A lysine on one helix of 3-methylmercaptopropionyl-CoA ligase offers a binder two kinds of chemistry: a charged tip and a long, nonpolar stem. Beside it lie an exposed strand and an acidic helix, and together they form the site for a 92-residue minibinder.

Target sequence: MVVRGGENVYPREIEEYLYRHPAIGMVQVFGVPDDRTGEEIAVWMVLREGREATAEEIIDFCRVQIAHFKIPRYVEFVDDVHMTVTGKVQKFRMREAMAEKLGLSET

Starting binder: EEEAELQDDAGEEDDGDLLVLVSTLKPSMSEARRARKIRRAVRRARRGGTKVLIFAVEREGKAGRILFRKVLPKVRRLRRKYPNLRIKIRLV

In silico complex, binder last:
């Protein structure tokens, strides 16, 4: 769960909508620290082979379908999303990696 | 923490609520692969109308610092070429 500006945001809900986009092969949504909202919403995306999409195209896809406060702010296109043997995504490490990339402090 | 000599000179603009595109650069990448990744990230940002693009250079000790210094001039050229795109570089 991500708490954004006092609102509860559930990454799985956003991921389920994003998976409906024809260009998305894999997607992981997670929270990062933010001084104004407490947390903000980030997403790592793996596009299907041979597909192209921009961050704005994918975010506009969400804007039609989900509430404004649930819209991701940070987007990175990645080659793979590392999973454990059980298929569990390491969201804690993704949060740390993205926060570091953005220069955001984590307590 | 980043060392002072490796700071991006774009200033400290507040990006507000703008959508941010992030692209990671690893020291282990070949120069050809890195050049392609940089071009792809810029193309995606421009095509989509994205206003903020961050290149995250992975530290990996001295190798990351060397890569940061190599990429910074290219980022400066891209800023001049595409003034409506806020391009930032970070050593992580």
């Amino acid at each position: 769960m991500v708490v954004r500006g006092g609102e509860n945001v559930y990454p799985r809900e956003i991921e389920e909508y994003l998976y409906r986009h024809p260009a998305i092969g894999m997607v992981q949504v997670f929270g990062v620290p933010d001084d104004r909202t407490g947390e903000e919403i980030a997403v790592w995306m793996v596009l299907r082979e041979g597909r192209e999409a921009t961050a704005e195209e994918i975010i506009d896809f969400c804007r039609v379908q989900i509430a404004h406060f649930k819209i991701p702010r940070y987007v990175e296109f990645v080659d793979d999303v590392h999973m454990t043997v059980t298929g569990k995504v390491q969201k804690f490490r993704m949060r740390e990696a993205m926060a570091e990339k953005l220069g955001l402090s984590e307590t | 923490e980043e060392e002072a000599e490796l700071q991006d000179d774009a200033g400290e603009e507040d990006d507000g609520d703008l959508l941010v595109l992030v692209s990671t650069l690893k020291p282990s990448m070949s120069e050809a692969r890195r050049a392609r990744k940089i071009r792809r990230a810029v193309r995606r940002a421009r095509r989509g109308g994205t206003k903020v693009l961050i290149f995250a250079v992975e530290r990996e000790g001295k190798a990351g610092r060397i890569l940061f210094r190599k990429v910074l001039p290219k980022v400066r050229r891209l800023r001049r070429k595409y003034p409506n795109l806020r391009i930032k570089i970070r050593l992580v």

All structures here are computed, and each mutation's effect is inferred from the predicted interface rather than measured.

At the start, binder V20 and V22 pair their backbone with target R73 and V75, while binder T24, A56 and V92 gather around that lysine, K101. Each candidate mutates the parent sequence, meaning the best binder so far.

## Candidate 1: R44I and T50R

Swapped into the parent sequence, R44I and T50R leave predicted binding about the same. Binder position 44 trades contact with target F77 for T54 and A55, and R50 finds no steady partner. A new salt bridge from binder K51 to target E56 may help offset the loss. Neither mutation is kept.

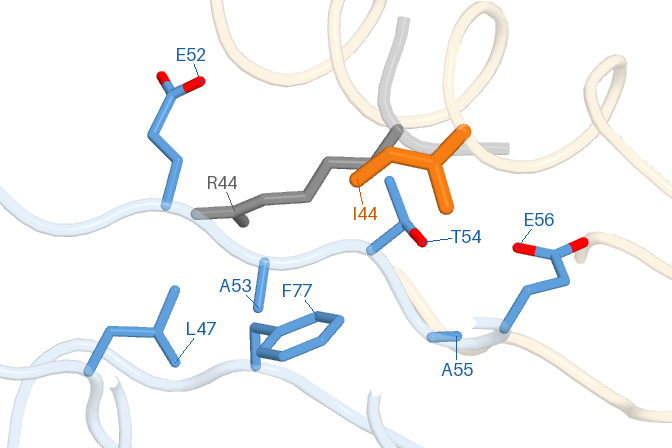
R44I near target T54, A55 and F77, with the old side chain gray, the new one orange and target residues blue. Each close-up shows one of several predicted models, with close polar atoms joined by dashes; the text goes by what most predictions agree on, which may be fewer bonds.

## Candidate 2: R44K, R90F and V92L

The R44K, R90F and V92L variant comes next, and its predicted binding is far weaker than the parent's. In the parent, binder R44 rests against target F77, while binder R90 and V92 lie by target K101. The variant cannot be placed reliably, so its contacts offer no explanation.

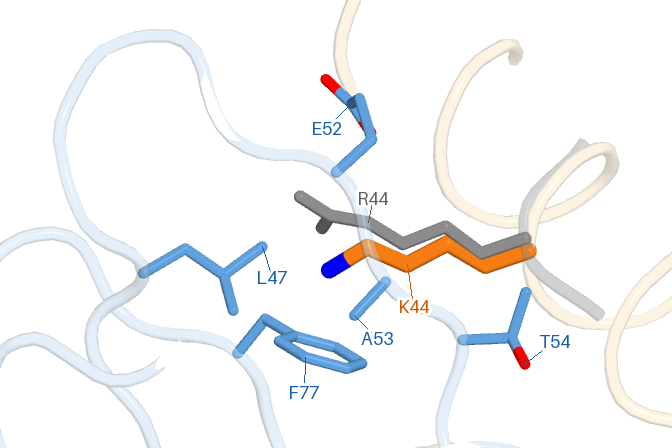
R44K overlaid on the parent's pose, near target E52 and F77.

## Candidate 3: L19E, R44M and R90N

The binder with L19E, R44M and R90N is predicted to fall far short of the parent, and has no dependable pose. Binder L19 normally nestles among target A55, E56, I59 and R73. Glutamate would bring a negative charge to a partly nonpolar patch beside another acid, a plausible cost, though the other mutations may contribute.

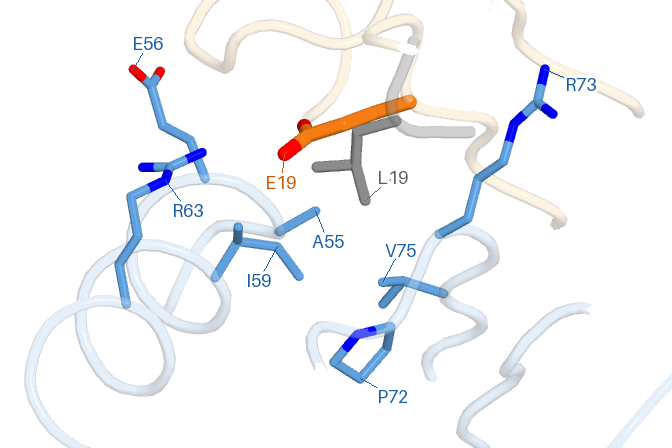
L19E with target A55, E56, I59 and R73.

## Candidate 4: E1D and G49N

For E1D and G49N, predicted binding is up. Binder position 1 still has no steady contact, and N49 only grazes target E56, as glycine did. The gains lie elsewhere: binder T50 hydrogen-bonds to target E56, and binder R90 meets target L102. Replacing a flexible glycine may steady the loop carrying T50, but neither mutation is tested alone. Both enter the parent sequence.

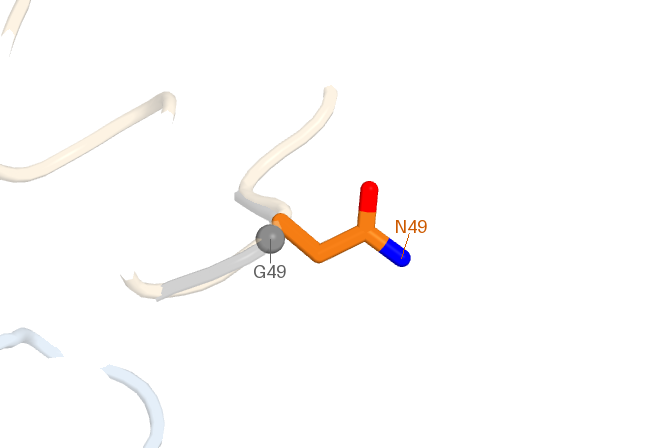
G49N, with no target residue close enough to draw.

## Candidate 5: V22R and S23H

Introduced into the parent, V22R and S23H severely impair modelled binding, leaving the binder's placement uncertain. Binder S23 only brushes target E76, but V22 pairs with the backbone of target V75 and fits against E76, M98 and K101. Valine is compact and favors strands, so a long, charged arginine probably suits this space poorly.

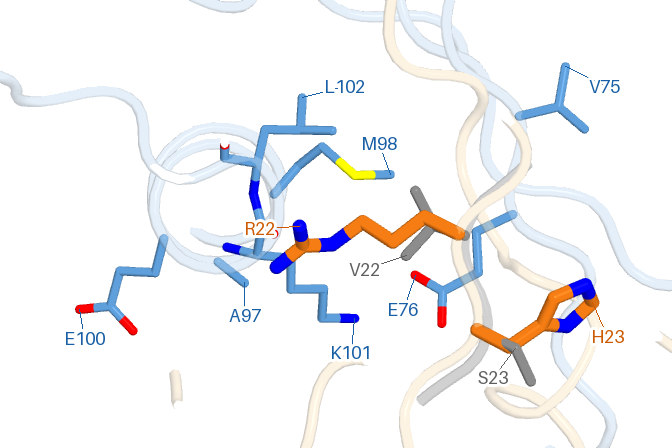
V22R and S23H overlaid on the parent's pose, near target V75, E76, M98 and K101.

## Candidate 6: R47T

Here R47T stands alone, and computed binding is stronger than the parent's. The binder gives up a salt bridge to target E57, and threonine makes only glancing contact with target T54 and E56. Meanwhile binder L21 shifts from target V75 and F77 to A55, binder R44 gains a backbone hydrogen bond to that alanine, and binder K51 pairs with target E56. The shorter side chain may let the helix settle differently. R47T is carried forward.

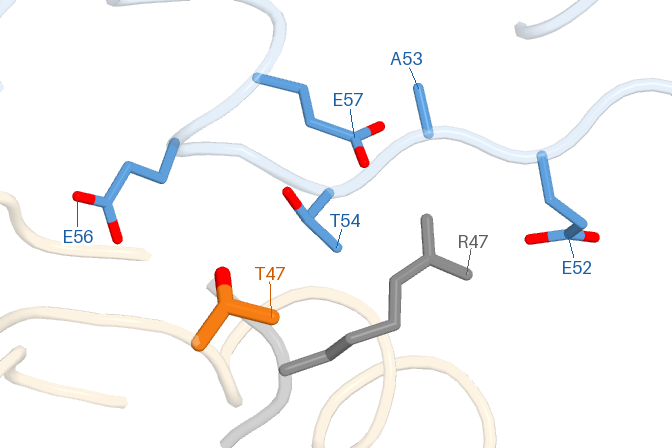
R47T beside target T54, E56 and E57.

## Candidate 7: R44Y

The binder with R44Y underperforms the parent in the prediction. Its arginine had a salt bridge to target E52, a backbone hydrogen bond to A55 and contact with F77. Tyrosine leans on target T54 instead, and the neutral ring apparently fails to make up for what is lost. R44 stays.

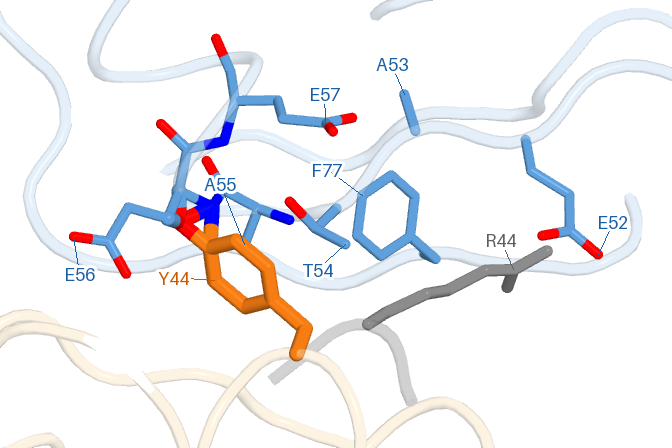
R44Y among target E52, T54, A55 and F77.

## Candidate 8: V22R and R43Y

With V22R and R43Y, predicted binding is sharply down, and no trustworthy pose emerges. Binder R43 only skims target E52 and T54, whereas V22 sits against target E76, M98, K101 and L102. A second large loss involving V22R points toward that mutation, although it is never isolated.

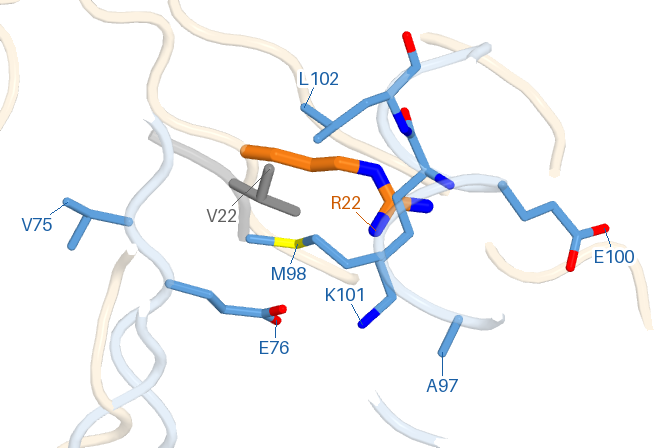
V22R overlaid on the parent's pose, near target E76, M98, K101 and L102.

## Candidate 9: D17E, L19I and K37R

Placed in the parent, D17E, L19I and K37R greatly weaken predicted binding. Binder position 17 loses its salt bridge to target R36, while R37 gains one to target D79. Binder I19 keeps target I59 and adds E56, but loses A55 and R73. Even conservative swaps alter reach and branching, though the blame here cannot be divided.

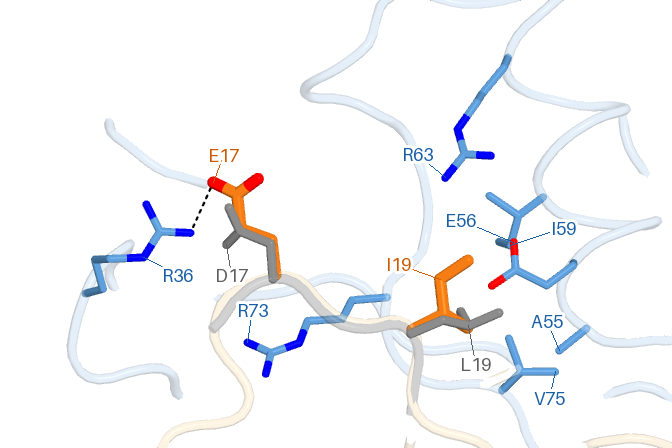
L19I and D17E with target R36, A55, I59 and R73.

## Candidate 10: V20R

The V20R variant is assessed next, and its modelled binding is weaker than the parent's. The backbone hydrogen bonds to target R73 and V75 survive, as does contact with Y74. However, the new positive charge sits close to target R73, and binder V92 loses touch with target E100. Repulsion between the arginines is a likely cause.

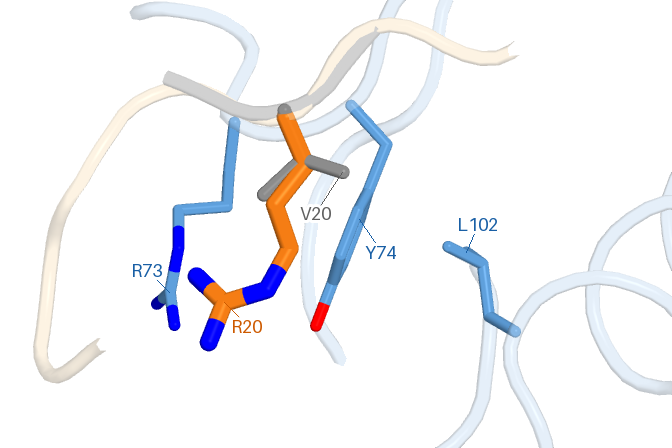
V20R next to target R73, Y74 and L102.

## Candidate 11: R44Q and T47R

The binder with R44Q and T47R is expected to bind less well than the parent. Q44 retains target F77 and hydrogen-bonds to the backbone of target A53, but loses the links to E52 and A55. Binder R47 lies against target T54 without recovering its earlier salt bridge. Weaker pairing with this acidic region may explain the decline, as binder K51 also releases target E56.

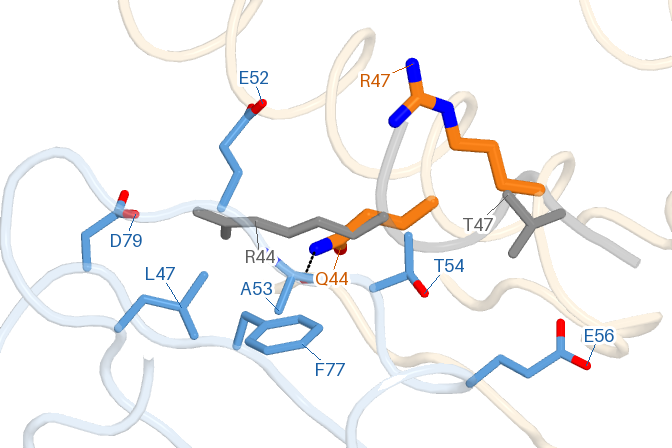
R44Q and T47R near target E52, A53, T54 and F77.

## Candidate 12: L21M, R90F and V92H

The call for L21M, R90F and V92H is that predicted binding drops steeply. Binder position 21 moves from target A55 to F77. F90 and H92 both touch target K101, but position 92 loses target E100, and phenylalanine cannot reproduce arginine's hydrogen bonds to the backbone of target K101 and L102. Those bonds may matter because carbonyls near a helix end often lack partners.

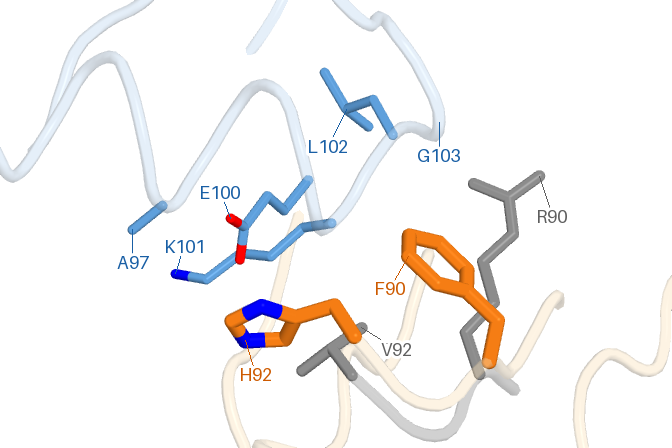
R90F and V92H by target E100, K101 and L102.

## Candidate 13: A4L, L18R and T47R

Swapped into the parent, A4L, L18R and T47R boost predicted binding. Binder L4 has no steady contact, R18 keeps the backbone hydrogen bond to target R73, and R47 scarcely reaches target T54 and E57. Binder L19 regains target E56, and L21 returns from target A55 to V75 and F77, while binder G16 and R44 each lose a backbone hydrogen bond. These trades do not clearly explain the gain. All three mutations are kept.

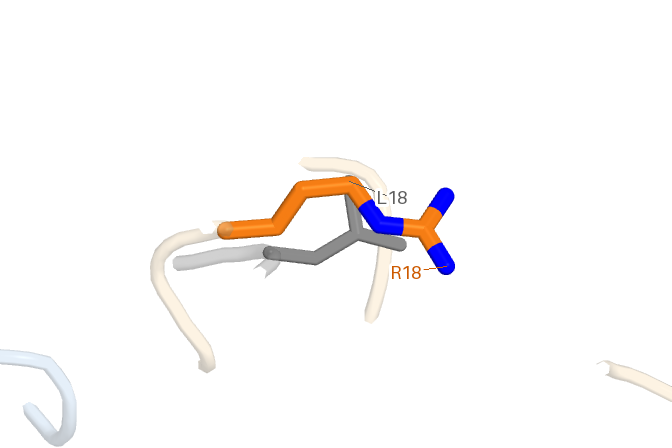
L18R, with no target residue within drawing range.

## Candidate 14: E12G

For the E12G variant, computed binding is on par with the parent's. Neither glutamate nor glycine holds a steady target contact from this spot in the binder's second helix, which fits the lack of effect. The parent sequence is unchanged.

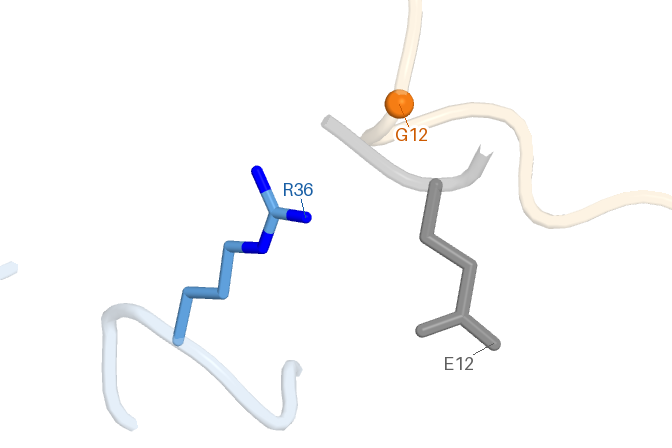
E12G with target R36.

## Candidate 15: T24Y and R90S

The binder with T24Y and R90S trails the parent by a wide predicted margin and cannot be positioned with confidence. Binder T24 hydrogen-bonds to target E76 and K101, and R90 to the backbone of target E100 and K101. Tyrosine may be too bulky for the first role, and serine too short for the second.

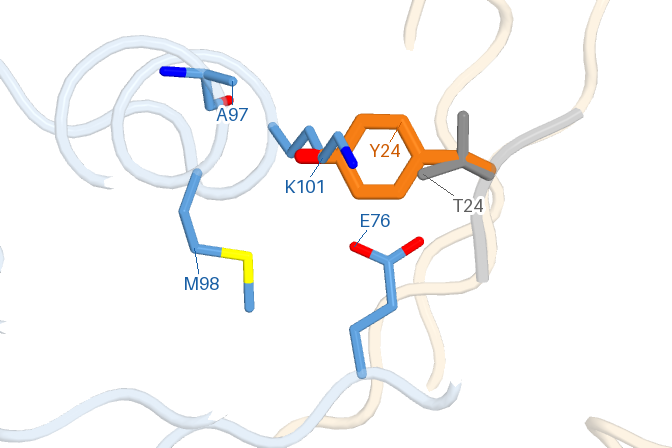
T24Y overlaid on the parent's pose, near target E76, M98 and K101.

## Candidate 16: L19E, I54G and V92Y

With L19E, I54G and V92Y, predicted binding is far down, and the pose is unresolved. Glutamate again replaces the leucine facing target I59. Binder I54 has little target contact, but glycine could destabilize its strand, and Y92 could crowd target E100 and K101. Any of these might contribute.

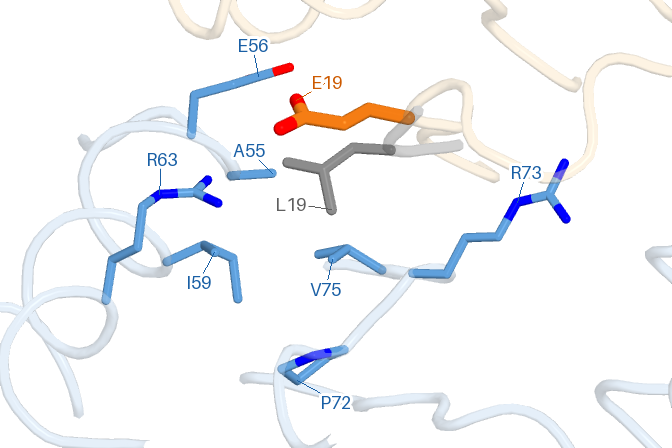
L19E overlaid on the parent's pose, near target E56, I59 and R73.

## Candidate 17: Q7N

Introduced into the parent, Q7N does not appreciably alter predicted binding. It shortens an amide side chain in a binder loop, with no steady target contact before or after, and is not kept.

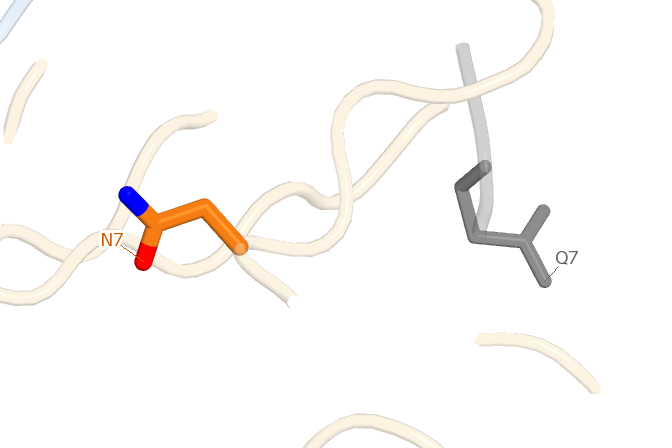
Q7N, with the parent overlaid on the new pose and no target residue near enough to draw.

## What the predictions favor

The best design is candidate 13, which has a confidently modelled interface and far better predicted binding than the start. It carries E1D, A4L, L18R and G49N, with position 47 back to arginine.

Final binder: DEELELQDDAGEEDDGDRLVLVSTLKPSMSEARRARKIRRAVRRARRGNTKVLIFAVEREGKAGRILFRKVLPKVRRLRRKYPNLRIKIRLV

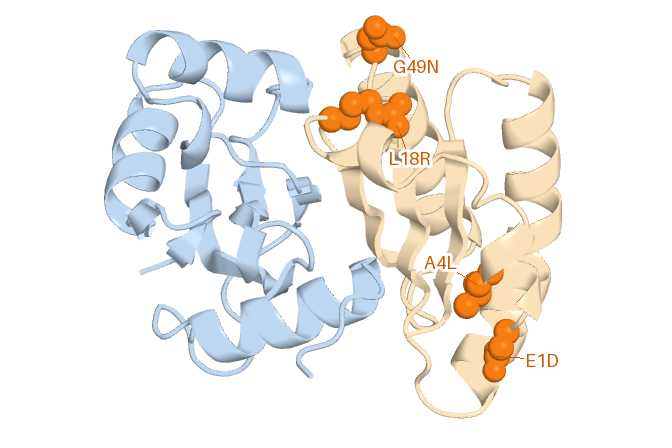
The final complex, with the target pale blue, the binder pale orange and side chains that differ from the start as orange spheres.

The predictions favor a binder strand that pairs with the backbone of target R73 and V75 and presents modest nonpolar side chains. Binder V20 meets target Y74, L21 covers target V75 and F77, and V22 fits by target M98, while L19 just before the strand reaches target I59.

Around target K101, they favor a small hydrogen-bonding residue at binder position 24, compact side chains at 56 and 92, and a long donor such as arginine at 90, though the evidence comes from contacts and combined mutations. On the acidic side, binder R40 and R44 pair with target E52, and binder T50 hydrogen-bonds to target E56. Position 44 has some latitude, since isoleucine is tolerated alongside T50R.

Arginine at binder position 20 and tyrosine at 44 each weaken predicted binding alone. Glutamate at 19, arginine at 22 and replacements for R90 appear only in combinations with large predicted losses, so they are also best avoided. The predicted gains come from mutations at the edge of the interface or beyond it, with the central side chains preserved.